The target is NifW, a nitrogenase-stabilizing protein from Gammaproteobacteria.

Target sequence: MEQALDYFEIGYESKFINEHRSQIVKRFNGNLILAKPDDWFAARRTLKNAYCKVQRSQFTKETRQACRGCTTCQRC

Starting binder: NPPFTEEEIQEKAFAASIRKLKEGIPPAAIIVAAEVILEGGNRDELIARVREALKREGFSEEIINRTVKTVKEVLN

Here is the predicted structure of the unmutated complex.
Amino acid sequence: MEQALDYFEIGYESKFINEHRSQIVKRFNGNLILAKPDDWFAARRTLKNAYCKVQRSQFTKETRQACRGCTTCQRC
Amino acid sequence: NPPFTEEEIQEKAFAASIRKLKEGIPPAAIIVAAEVILEGGNRDELIARVREALKREGFSEEIINRTVKTVKEVLN
Repeated sequence: MEQALDYFEIGYESKFINEHRSQIVKRFNGNLILAKPDDWFAARRTLKNAYCKVQRSQFTKETRQACRGCTTCQRC
Repeated sequence: NPPFTEEEIQEKAFAASIRKLKEGIPPAAIIVAAEVILEGGNRDELIARVREALKREGFSEEIINRTVKTVKEVLN
């Protein structure tokens, strides 16, 4: 997993990946089937979006407070 | 040998899908094949169902053949 994210130049946190590995890979595989990317750029977009959705899902559940700078959330 | 867990199979499928993208195979084809394999069955049934699923997804015969070759390597 990490090697693929490095290949696509997608930022990640090792702790987060280790804590949510199964959920992340399932979302990656599902989104790859739906989007059917056929090049590096399309695959990168698919995987980055999937990773960001997992991150947002976890933050929403844990804190429930809205991101105070939601219009400035640029790390996804 | 103990069977691989579903999580291990999904991560192996993800890694293979990205490796094969570098060779020109769409990741979706590899992942669809892996999901067929997870359903279980004998080797010949699995190979036939992989071909059918890939045809349904609209992949070319060349992509289907290359994906099936990869599946045969995994099943050996």

All structures and effects on binding described here are computed predictions, not measurements.

The first mutant, I18M/K22M/P27F, is predicted to bind far worse than the starting design. Originally, binder I18 rests against target A4 and F8, binder K22 against target Y7, and binder P27 against target L32. The mutant cannot be placed reliably on the target, so no single swap can be blamed.

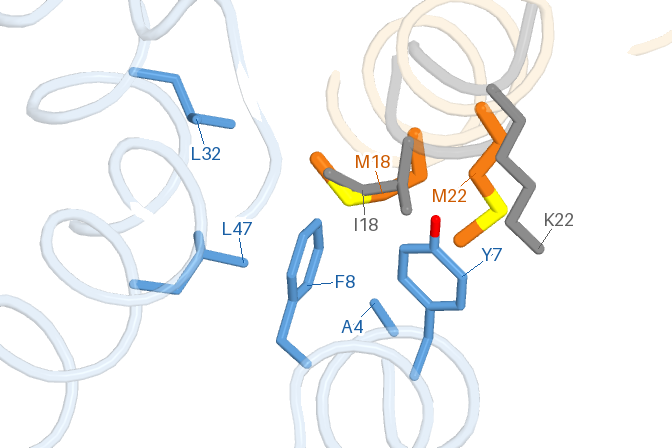
I18M and K22M near target A4, Y7 and F8, with old side chains gray, new ones orange and target residues blue. The close-ups each come from a single predicted structure, whose polar contacts are dashed; the discussion ignores those that don't recur across predictions.

With K22M/P27F, predicted affinity again decreases sharply. Leaving binder I18 in place does not restore a dependable pose, and what replaces the old contacts with target Y7 and L32 is unknown.

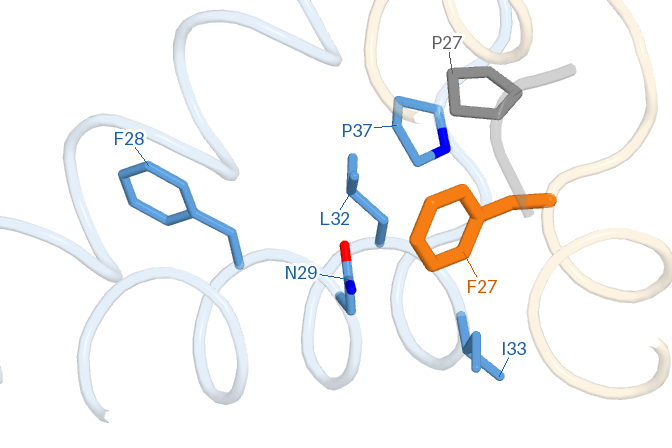
P27F near target F28, L32 and I33, overlaid on the earlier pose.

I18M/K22M is also predicted to bind far worse. Binder M18 keeps the contacts with target A4 and F8, but M22 lets go of target Y7, and binder F14 loses target V25. These losses may outweigh a new hydrogen bond from binder Q10 to target N29 and relief of the like-charge pairing between binder E11 and target E2.

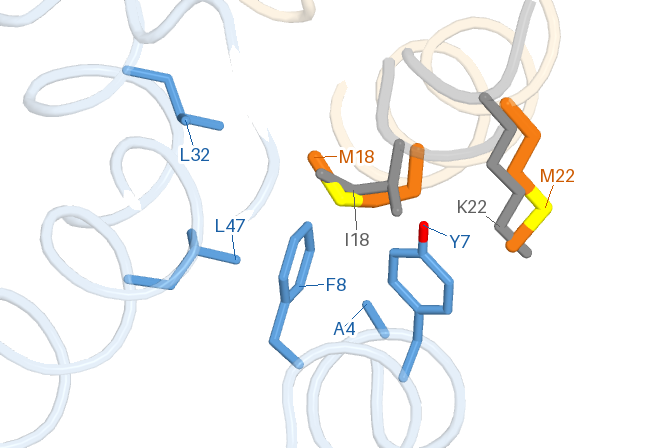
I18M and K22M beside target A4, Y7 and F8.

E11D/L21I brings a large decrease in predicted affinity. Binder E11 had formed a salt bridge with target R21, and binder L21 had touched target F8. Although both swaps are conservative, aspartate has less reach and isoleucine branches nearer the backbone. Either might spoil the fit, but the mutant's placement is too uncertain to tell.

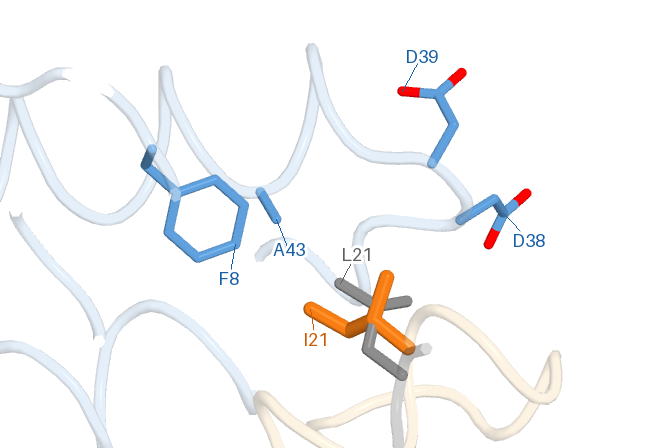
L21I near target F8 and A43.

K20L/K22M is predicted to bind better and replaces the starting design as the best design so far. Binder position 20 makes no lasting contact with the target before or after, while M22 lies against target Y7, a suitable aromatic partner for methionine. The pose shifts: binder I18 reaches target F28, binder L21 reaches target A43, and binder F14 gives up target L32 and L47. Binder Q10 gains a hydrogen bond to target N29, and binder E11 no longer sits near target E2.

Those last two changes also occur in I18M/K22M, so they are not enough alone. Since every earlier mutant with K22M fared poorly, K20L may help indirectly, perhaps by altering how the binder's helices settle.

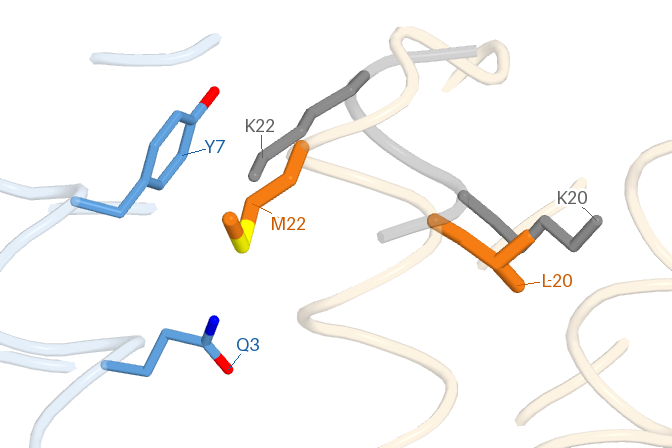
K20L and K22M, with target Q3 and Y7.

Added to this design, A13I/F14R/S17H lowers predicted affinity greatly and leaves the pose unresolved. Binder A13 had only grazed target N29, and S17 target F28 and L32, whereas binder F14 sat among target M1, A4, V25 and F28. A charged arginine probably suits that hydrophobic patch poorly, though the two bulkier neighbors may contribute.

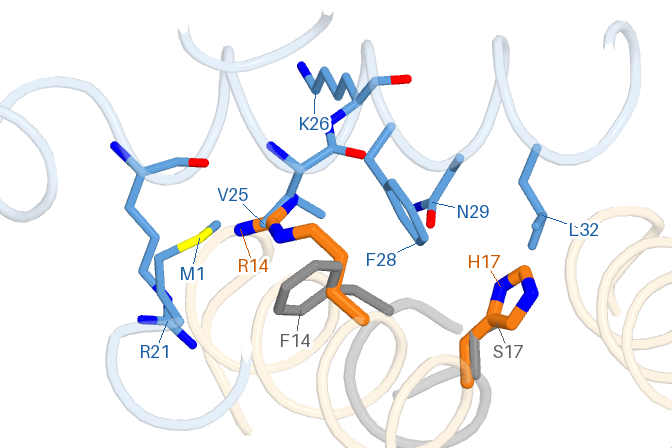
F14R and S17H near target V25, F28 and L32, overlaid on the earlier pose.

F14R/I18W/I31V is likewise predicted to bind far worse, with no reliable placement. Besides replacing binder F14, it puts a large ring where binder I18 met target A4 and F28, and trims binder I31, which touched target L32 and K36. Three packing positions change together, so their effects cannot be separated.

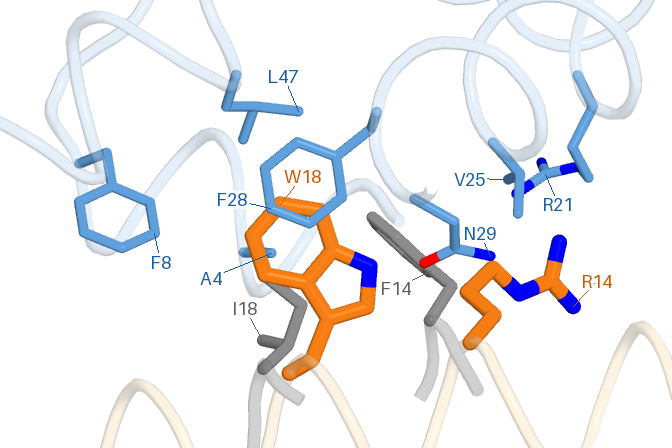
F14R and I18W near target A4, F8, V25 and F28.

Predicted affinity decreases steeply for I18H/L38S. Binder I18 had contacted target A4 and F28, and binder L38 target N29 and I33. No trustworthy pose emerges, but making both side chains polar plausibly removes hydrophobic packing from both interface helices.

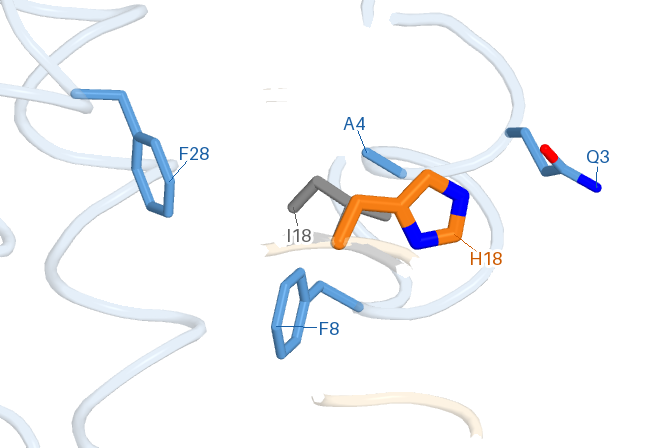
I18H near target A4, F8 and F28, overlaid on the earlier pose.

The mutant E7F/E11Y/L38V is predicted to bind far worse. Binder F7 lies more fully against target S22 than the glutamate did, and Y11 touches target V25, but the salt bridge to target R21 is gone. The shorter V38 keeps target I33 and loses N29. Elsewhere, binder F14 gains a backbone hydrogen bond to target N29, while binder Q10 leaves target K26. The added aromatic contacts apparently fail to make up for the combined losses.

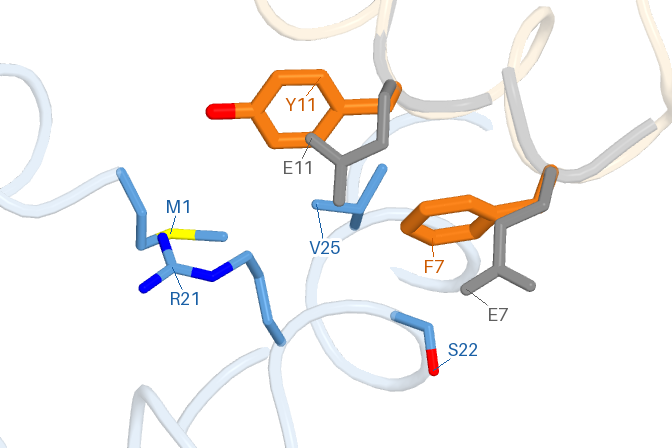
E7F and E11Y beside target R21, S22 and V25.

Q10L/A34G/L38H also produces a large drop in predicted affinity. Binder Q10 had touched target K26 and hydrogen-bonded to target N29, whereas leucine holds no steady contact. Binder G34 loses alanine's slight contact with target L32 and I33, and H38 trades packing against target N29 and I33 for a hydrogen bond to N29. Binder E35 also loses target I33 and its salt bridge to target K36. Fresh contacts with target L32, K36 and L47 from other binder residues seem a poor substitute.

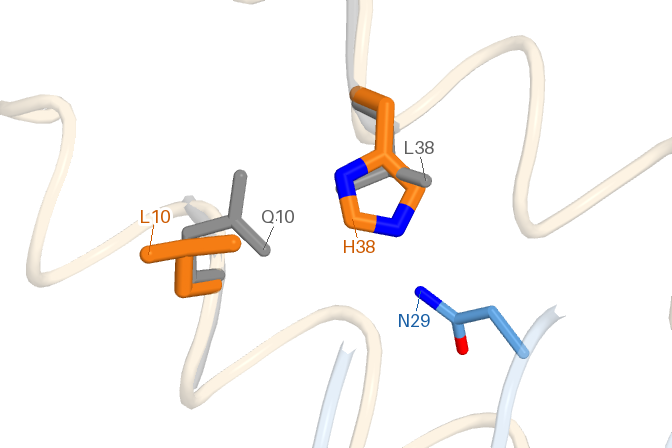
Q10L and L38H around target N29, with the old binder overlaid on the new pose.

F14L/L38E is predicted to bind far worse, and its position on the target is uncertain. Leucine keeps binder position 14 hydrophobic but may cover target M1, A4, V25 and F28 less well than a ring. Glutamate puts a charge where binder L38 met target N29 and I33, which could equally explain the result.

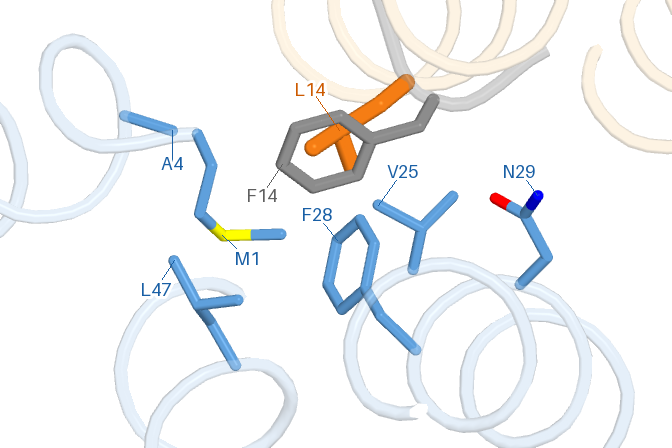
F14L near target M1, A4, V25 and F28.

With A15E/P27F, predicted affinity increases, and both swaps are carried forward. Binder position 15 stays clear of the target. Binder P27 had touched only target D38 in this pose, while F27 spreads over target loop residues P37, D38 and D39. Binder M22 adds target Q3, and binder L21 loses target A43.

The broader ring is a plausible source of the gain, although A15E may contribute. P27F also appeared in two unfavorable mutants of the starting design, where the proline faced target L32, so its value may depend on the shifted pose.

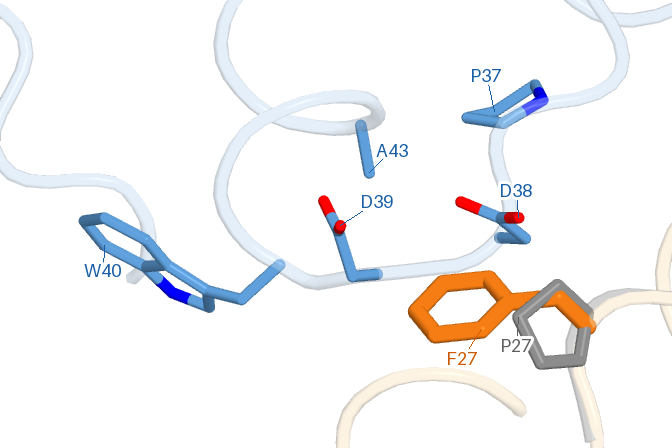
P27F beside target P37, D38, D39 and W40.

Q10R/F27R is predicted to bind far worse than the new best design so far and yields no dependable pose. It replaces both the glutamine that hydrogen-bonds to target N29 and the ring on the target loop. An arginine near target D38 and D39 might seem attractive, but any such benefit does not rescue this pair, perhaps because binder R10 would sit near the like-charged target K26.

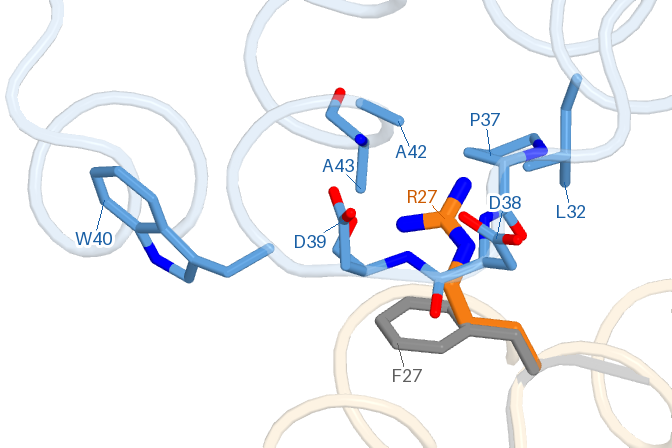
F27R near target D38, D39 and W40, overlaid on the earlier pose.

I18M/L21A/V32T is predicted to bind better and becomes the best design so far. Binder M18 retains target A4 and F28 and adds F8, which binder L21 had touched. Binder A21 makes a backbone hydrogen bond to target Y7, while position 32 has no lasting target contact either way. Binder F27 gains target W40 and cedes P37 to binder I31.

Shrinking binder residue 21 may give the flexible methionine room, which would fit the poor showing of I18M in mutants that kept L21. None of the three swaps is tested alone, however.

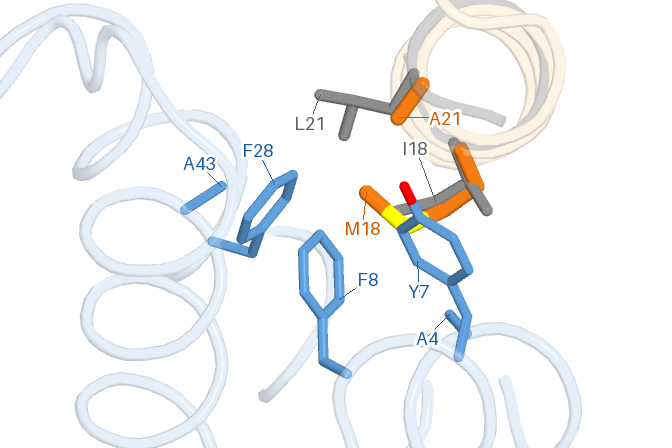
I18M and L21A beside target A4, Y7, F8 and F28.

E11N/S17I leaves predicted affinity about the same and is not kept. Binder I17 sits firmly against target F28 and L32, which serine only brushed, but N11 loses the salt bridge to target R21 and just skims target V25. Binder M18 moves from target F28 to Y7, and binder A21 loses its hydrogen bond. Gains and losses may cancel, suggesting that the salt bridge is replaceable.

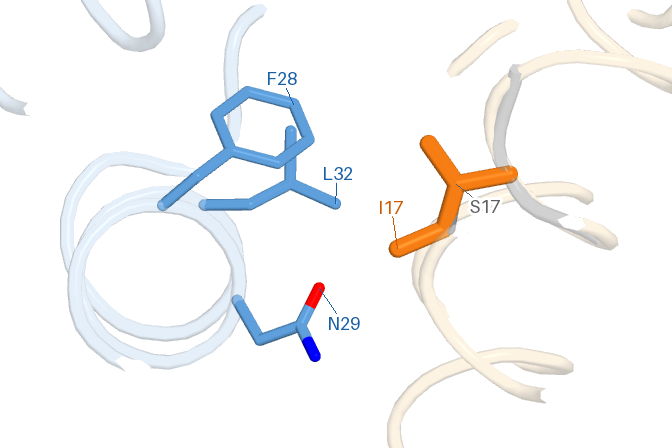
S17I beside target F28, N29 and L32.

A13L/F14N/M22L sharply decreases predicted affinity, leaving no clear pose. It enlarges binder A13 near target N29, replaces the methionine touching target Q3 and Y7, and puts a small polar residue where binder F14 met target M1, V25 and F28. Losing that ring is a likely cause, although every swap of F14 comes with others.

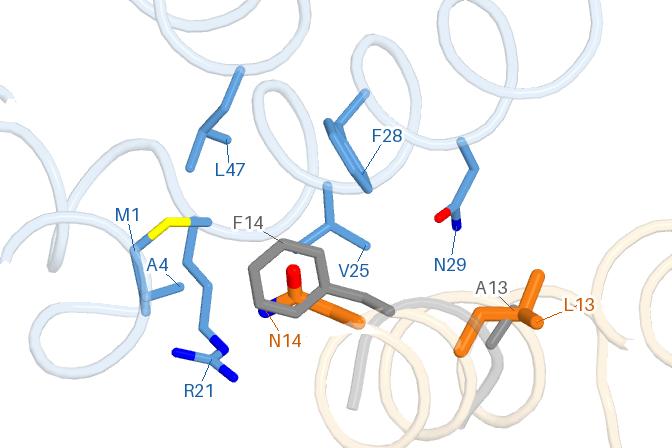
A13L and F14N near target V25, F28 and N29, overlaid on the earlier pose.

The best design overall carries A15E/I18M/K20L/L21A/K22M/P27F/V32T. Its interface is modelled with confidence, and it is predicted to bind far better than the starting design.

Final binder: NPPFTEEEIQEKAFEASMRLAMEGIPFAAIITAAEVILEGGNRDELIARVREALKREGFSEEIINRTVKTVKEVLN

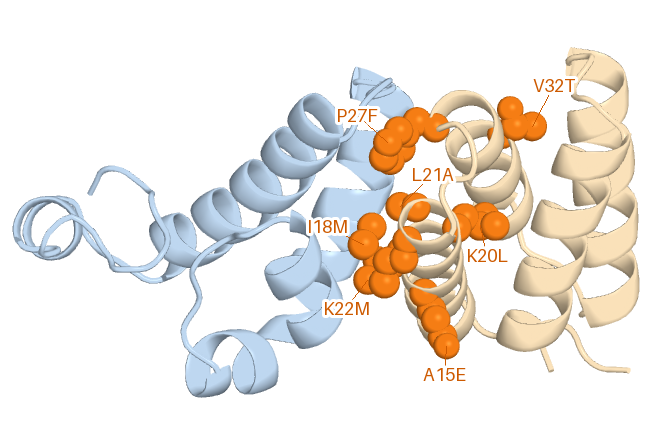
The final complex, with the target pale blue, the binder pale orange and side chains that differ from the start as orange spheres.

Against NifW, the predictions favor hydrophobic packing from two binder helices, bordered by polar contacts. On the first helix, they favor phenylalanine at 14 against target M1, V25 and F28, methionine at 18 against target A4, F8 and F28 with a small residue at 21, and methionine at 22 against target Q3 and Y7. Binder Q10 supplies hydrogen bonds to target N29, while the salt bridge from binder E11 to target R21 appears negotiable when packing is added nearby.

On the second helix, they favor an aromatic ring at 27 over target D38, D39, W40 and A43, isoleucine at 31 against target L32, K36 and P37, and leucine at 38 against target N29 and I33. Binder E35 pairs with target K36.

The predictions argue against replacing binder Q10, F14 or L38, and against polar or very bulky side chains at 18, though this evidence comes entirely from combined swaps. They also suggest judging swaps in context, since I18M, K22M and P27F are predicted to improve binding only in company with changes at other positions, including some that make no steady contact with the target.